Nanobody variants against an HPt domain-containing protein

The target was an HPt domain-containing protein from Erythrobacteraceae.

Target sequence: MSADEEWLAPLRAKFAGRLTREVEALRTAWTRRDRETVIDRAHKLAGLAGMLGAPEVGEAALELEETARSGADYAGQLFQLIAAIERARS

Starting nanobody, numbered sequentially along the chain: QVQLQESGGGLVQAGGSLRLSCAASGRTSSIAVVGWFRKAPGKEREFVAAIILSFDLAYYADSVKGRFAFSRDNAKNTVYLQMNSLKPEDTAVYYCVALVPAGGGRGSTEPESYWGQGTQVTVSS

This is the structural model for those sequences.
Amino acid sequence: MSADEEWLAPLRAKFAGRLTREVEALRTAWTRRDRETVIDRAHKLAGLAGMLGAPEVGEAALELEETARSGADYAGQLFQLIAAIERARS
Amino acid sequence: QVQLQESGGGLVQAGGSLRLSCAASGRTSSIAVVGWFRKAPGKEREFVAAIILSFDLAYYADSVKGRFAFSRDNAKNTVYLQMNSLKPEDTAVYYCVALVPAGGGRGSTEPESYWGQGTQVTVSS
């Protein structure tokens, strides 16, 4: 295992711990019909999650971002992202 | 395509403070993580601290936790490491590193890393 991988493990753990807050933020934005916050949160996750040990979260976040930006109903993609986050935390 | 320049090193008495700078140029919007490592004579290079920029989420090695803190100036594309309560054991060359997600993005777990040339920190007793 490379030195880069060793130092990433604690950072990945820190990121995983933060994901609980992201679920809460996404649920709040959904309840308030705040599409812009959903887009922003999804964008941040899509850009980072793969390198930080959560590739499924990254994929789901990208799908959510794309759907929300299109103006379409995004509830399904939001649920899929939340589910991916819950799996990555366990 | 990312270049890093460290500054802010120098000589300080034990108990003193220094602020290191890691200034980035090039494709700076691609940088996801900034980290610091240090190398002392006769020792292996060791991790000091890292920050996930978009979440402002930092992690510190146990040996520096509570004494070192990140801050940053996004307008200058610069990340700072405030080092307080310095000890002779902190003497080292400090290197910053920037991690950039590789490839087409999603699913990638192997970031590209870009290293600075280092800045010397010397803490006298």

All structures, and all verdicts on whether binding improved, worsened or held steady, were computed rather than measured.

1. The variant with A32G (CDR1), F55P (CDR2), V97P and G107A (both CDR3) ranked lower than the starting design. The binder's Phe55 had rested against target Phe15, Arg18, Glu22 and Leu48, with a backbone hydrogen bond to Arg18. Proline only grazed target Arg41. Losing the aromatic ring was a likely cost, though the substitutions were not tested separately.

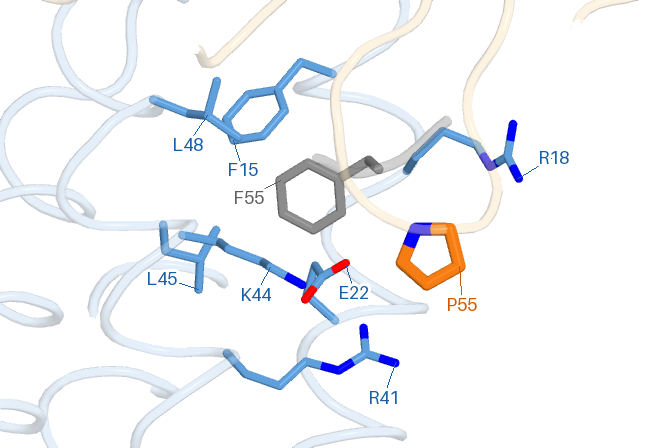
F55P near target Phe15, Arg18, Glu22, Arg41 and Leu48, with the old side chain gray, the new one orange and target residues blue. Here and below, any dashes link polar atoms that lie close in one sampled model; the text follows the consensus of the predictions, so the two can differ.

2. A58W in CDR2 and P101I in CDR3 together scored below the starting design. Isoleucine met target Gly47 where proline had met Met51. Tryptophan, like the alanine before it, only brushed target Lys14, so its bulk apparently added little useful surface.

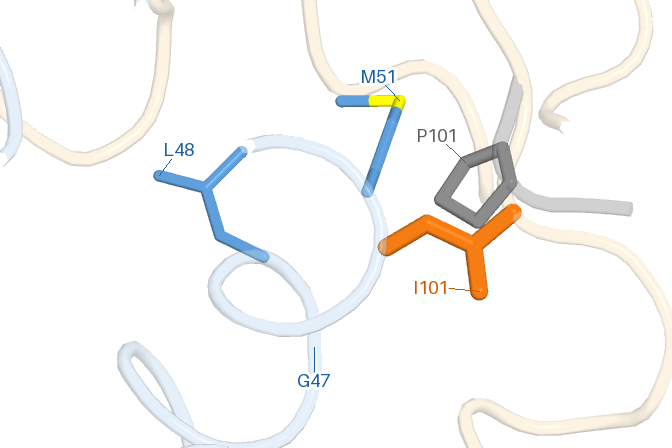
P101I beside target Gly47, Leu48 and Met51.

3. Pairing V33I in CDR1 with P101T left the ranking about level, and the starting design was retained. Isoleucine kept valine's contacts with target Trp7 and Leu11 and reached Met51, while threonine shifted to Gly47. Elsewhere, the binder's Ile52, Phe55 and Leu99 lost hydrophobic contacts, so gains and losses may have cancelled.

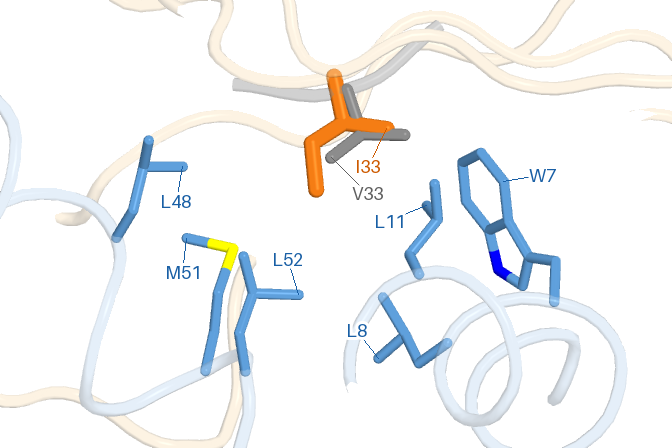
V33I among target Trp7, Leu11, Met51 and Leu52.

4. The calculation strongly disfavored V33M, S54T (CDR2), F55V and S108R (CDR3). No reliable complex emerged, so there were no new contacts to explain the result. Valine was much smaller than the ring it replaced, and the binder's Ser108 had made a backbone hydrogen bond with target Met51, but no single cause could be identified.

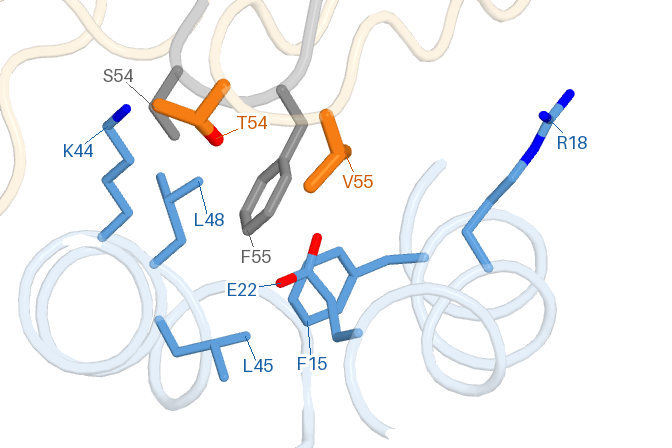
F55V and S54T, shown with target Phe15, Arg18, Lys44 and Leu48.

5. With A32S and the CDR2 substitution L57T, the design ranked lower. Alanine had sat against target Met51, which serine hardly reached. Threonine kept leucine's contact with target Lys14 and formed a hydrogen bond to Arg18, but the binder's Phe55 lost its own bond to that arginine. The new polar interaction seemingly did not repay the lost packing.

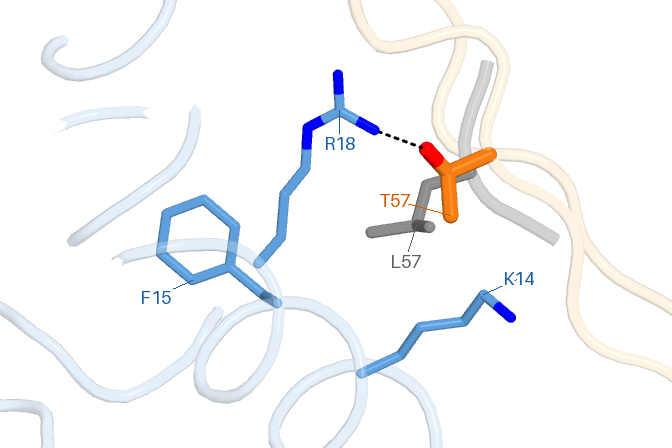
L57T next to target Lys14, Phe15 and Arg18.

6. V33I, S54A, G107S and T109P (CDR3) scored above the starting design, making this variant the best design so far. The binder's Ile33 extended its hydrophobic contact from target Trp7 and Leu11 to Leu52. Ala54 settled against target Lys44 and Ser107 against Gly58, both previously at the fringe of the interface, while Pro109 eased away from Gly50. Several small improvements in fit probably added up.

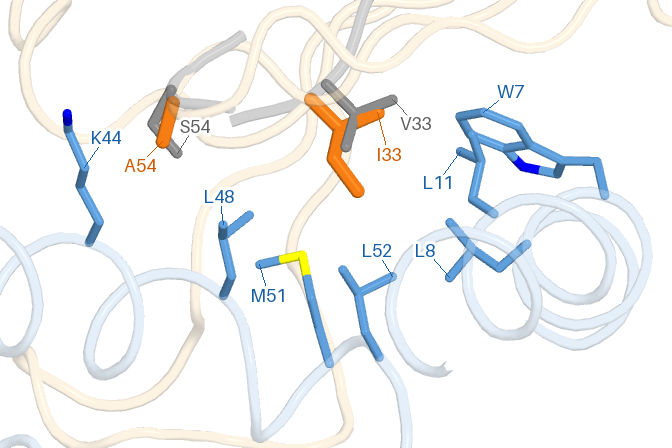
V33I and S54A with target Trp7, Leu11, Lys44 and Leu52.

7. Combining F55E, L57W, Y59F (CDR2) and S113T (CDR3) gave a variant that ranked far lower than variant 6. Glutamate formed a salt bridge with target Lys44 but gave up phenylalanine's broad contact, including Phe15, Leu45 and Leu48. The nanobody shifted, and its Ile33, Phe47 and Ala50 all left target Trp7. A charge pair appeared to be a poor exchange for that hydrophobic surface.

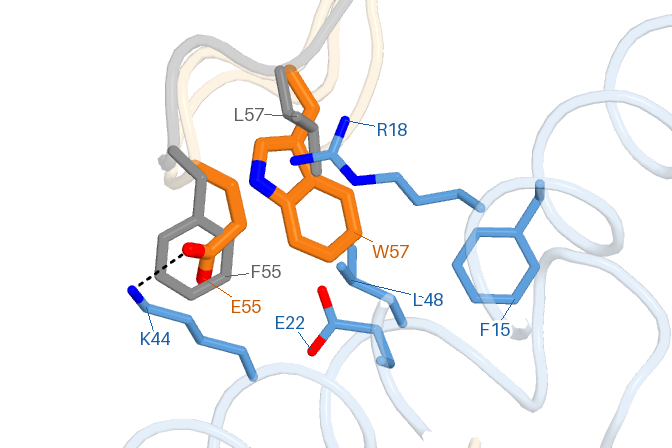
F55E and L57W near target Phe15, Arg18, Glu22 and Lys44, with the old binder laid onto the new pose.

8. A54T with L99H in CDR3 scored far below variant 6. Threonine added target Leu48 to alanine's Lys44 contact, and histidine added Met51 to leucine's Trp7 and Leu8. However, the binder's Ile33, Phe47 and Ser107 each lost a contact. A polar ring may have suited this greasy patch poorly, though the contacts did not explain so large a drop.

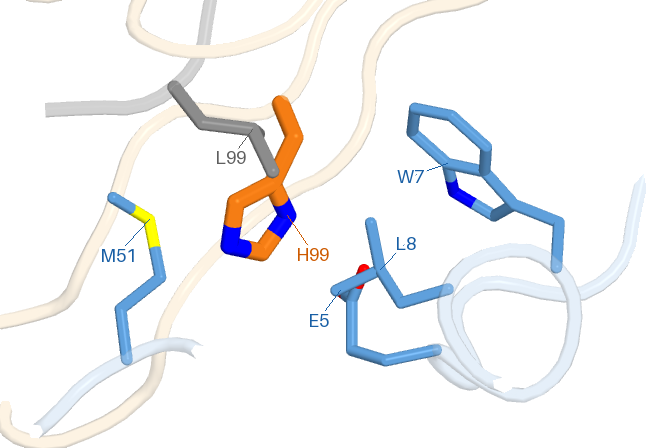
L99H beside target Trp7, Leu8 and Met51.

9. S107V and P109T made no appreciable difference to the ranking, so variant 6 stayed in place. Valine kept serine's contact with target Gly58 and added Glu59, while threonine returned to Gly50. This stretch of CDR3 seemed to tolerate different small side chains.

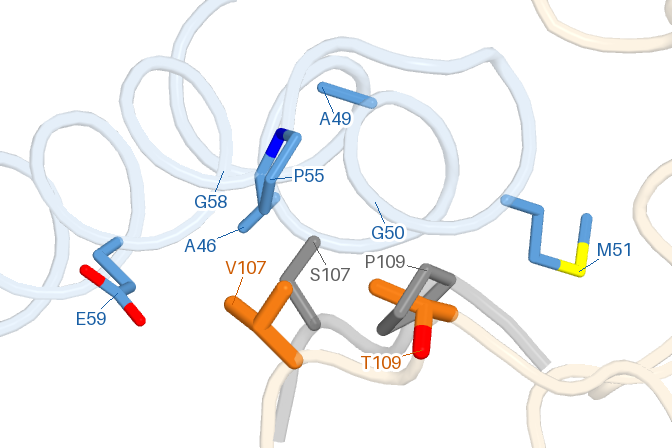
S107V and P109T facing target Gly50, Met51, Gly58 and Glu59.

10. A54K plus L99I was disfavored relative to variant 6. Lysine formed a hydrogen bond to target His43 but placed a positive charge beside Lys44, where alanine had been neutral. Isoleucine stayed on target Trp7 and exchanged Leu8 for Met51. Charge repulsion or the altered branching could have been responsible.

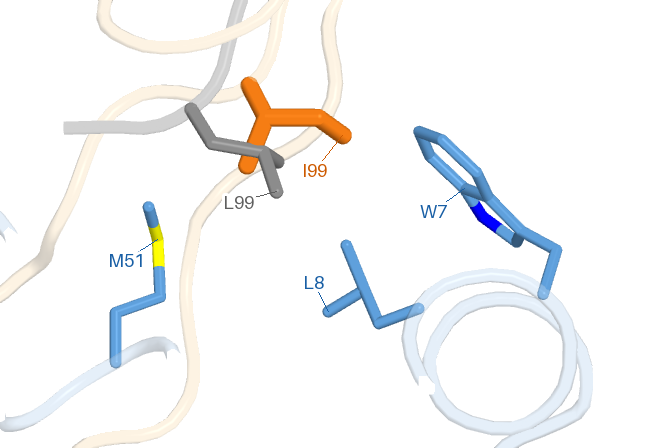
L99I with target Trp7, Leu8 and Met51.

11. The CDR3 substitutions G104R, G105R, S108G and P111M ranked higher than variant 6 and were carried forward. The binder's Gly105 had made no lasting contact, whereas arginine formed salt bridges with target Glu59 and Glu63 and lay against Leu62. Met111 kept proline's contact with target Met51 and reached Leu8. Gly108 restored the backbone hydrogen bond with Met51, and Arg104 found no stable partner. Both charge matching and added hydrophobic contact plausibly helped.

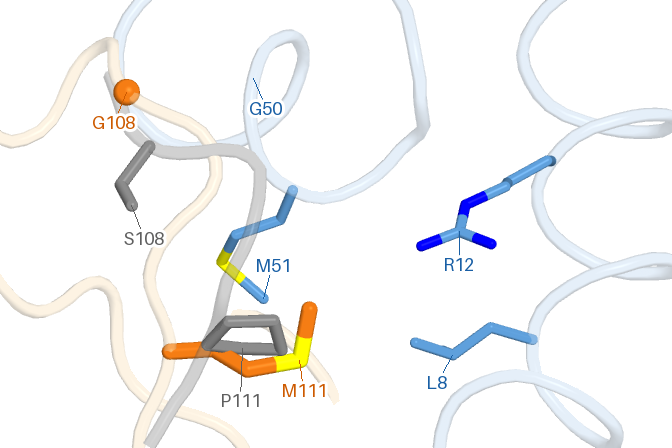
P111M and S108G near target Leu8, Gly50 and Met51.

12. F55D and Y59R put the design far below variant 11. Aspartate made a salt bridge with target Arg18 but abandoned the rest of phenylalanine's site. Arginine stayed on target Pro10 and traded tyrosine's Lys14 contact for Leu11. As in variant 7, an acid at binder position 55 seemed unable to stand in for the ring.

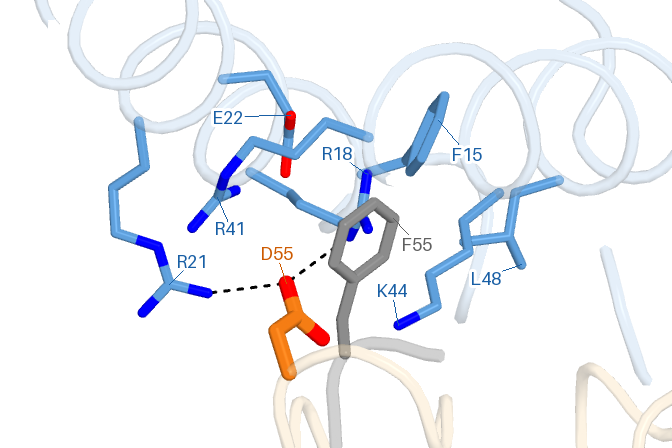
F55D among target Phe15, Arg18, Glu22, Lys44 and Leu48.

13. A variant carrying A32V, I33M, A54E and Y59F ranked far lower than variant 11. Its position on the target could not be predicted reliably. The binder's Ala32, Ile33 and Ala54 had already been in contact with target Met51 or Lys44, so crowding by longer or bulkier side chains was possible but unconfirmed.

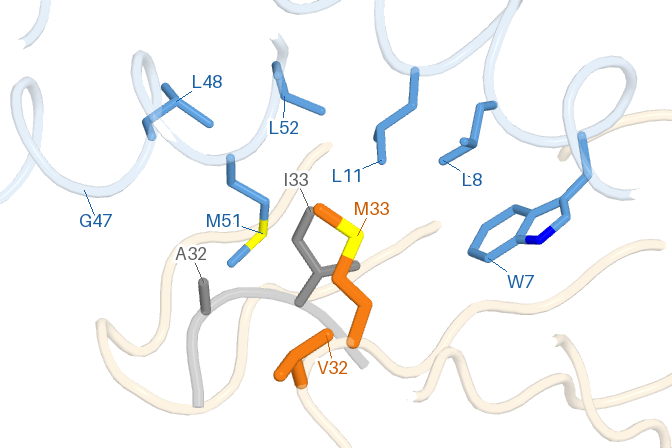
I33M and A32V, shown with target Trp7, Leu11, Met51 and Leu52.

14. A50K (CDR2), F55V, L57I and P109F were also strongly disfavored by the calculation. Again, no dependable binding arrangement was found. The binder's Ala50 had sat against target Trp7 and Leu11, a hydrophobic setting presumably ill suited to lysine, and the ring at position 55 was removed at the same time.

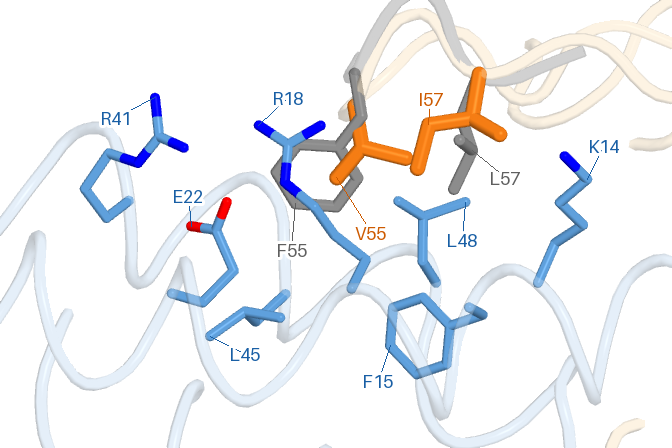
F55V and L57I near target Lys14, Phe15, Arg18 and Leu48, with the variant laid onto the earlier design's pose.

15. A32G with V100T in CDR3 scored above variant 11 and became the best design so far. Glycine loosened alanine's contact with target Met51, and threonine only skimmed Met51, as valine had. The contacts did not explain the gain. A32G had also appeared in variant 1, a reminder that a group's outcome need not apply to each member.

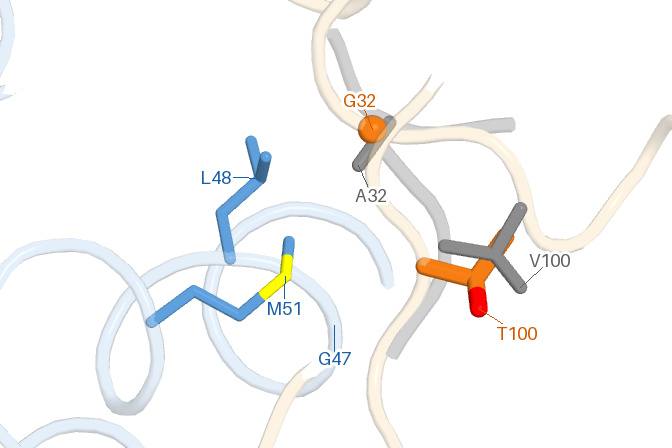
A32G and V100T beside target Gly47, Leu48 and Met51.

16. I33V, F55L, R105L and E110G (CDR3) ranked lower than variant 15. Leu55 in the binder kept target Phe15, Arg18 and Leu48 but lost Glu22 and Leu45, and Val33 exchanged Leu52 for Leu11. Removing the binder's Arg105 broke the salt bridge with target Glu59, and Ser107 lost its hydrogen bond to the same glutamate. Reduced packing and lost polar bonds may both have contributed.

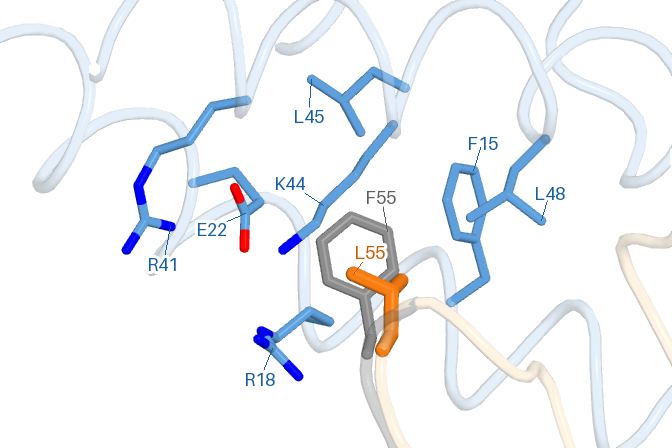
F55L with target Phe15, Arg18, Glu22, Leu45 and Leu48.

17. A54D, A58W, T100Y and P101W together scored far below variant 15. Aspartate touched target Lys44, as alanine had, without forming a salt bridge. None of the new aromatic rings made substantial contact, and Trp101 loosened proline's hold on target Gly47 and Met51. The binder's Ser107 and Met111 also lost contacts, suggesting that the bulk disturbed CDR3.

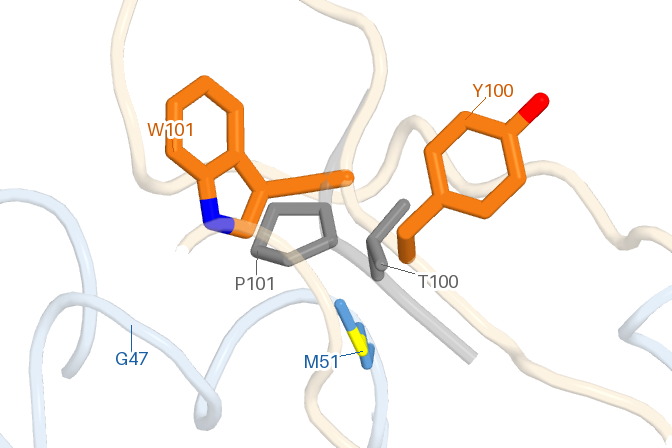
P101W and T100Y next to target Gly47 and Met51.

Variant 15 was the best design overall. It ranked far higher than the starting design, with a confidently predicted interface, and carried A32G, V33I, S54A, V100T, G104R, G105R, G107S, S108G, T109P and P111M.

Final sequence: QVQLQESGGGLVQAGGSLRLSCAASGRTSSIGIVGWFRKAPGKEREFVAAIILAFDLAYYADSVKGRFAFSRDNAKNTVYLQMNSLKPEDTAVYYCVALTPAGRRRSGPEMESYWGQGTQVTVSS

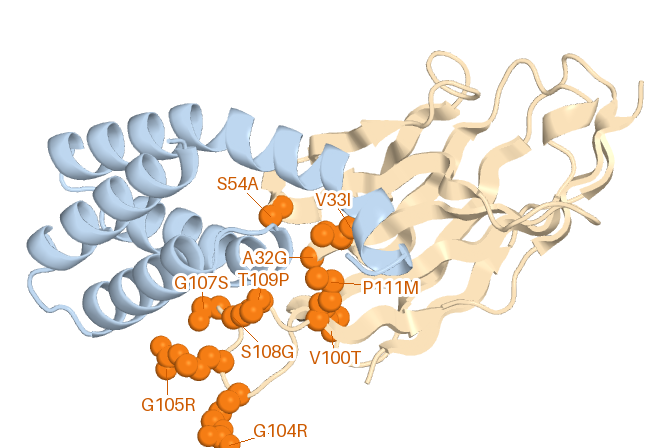
The whole final complex, with the target pale blue, the binder pale orange and side chains that differ from the start shown as orange spheres.

The predictions favored a hydrophobic center with charge matching at its edge. Target Trp7, Leu8, Leu11, Met51 and Leu52 were covered by the binder's Ile33, Ala50, Ile52, Val97, Leu99, Pro101 and Met111, with framework Phe37 and Phe47 also against Trp7. The site formed by target Phe15, Arg18, Glu22, Leu45 and Leu48 appeared to want a large aromatic side chain, since every variant that replaced the binder's Phe55 ranked lower. Beside it, the favored design had a small Ala54 against target Lys44, Leu57 against Arg18, and Tyr59 against Pro10 and Lys14. At the acidic edge, the binder's Arg105 and Arg106 paired with target Glu59 and Glu65, and Ser107 hydrogen-bonded to Glu59.

Because substitutions always came in groups, each of these preferences was an inference. With that limit, the predictions argued against acids or smaller side chains at binder position 55, larger or charged ones at 54, polar or charged groups at 50 and 99, and bulky aromatics at 58, 100 and 101.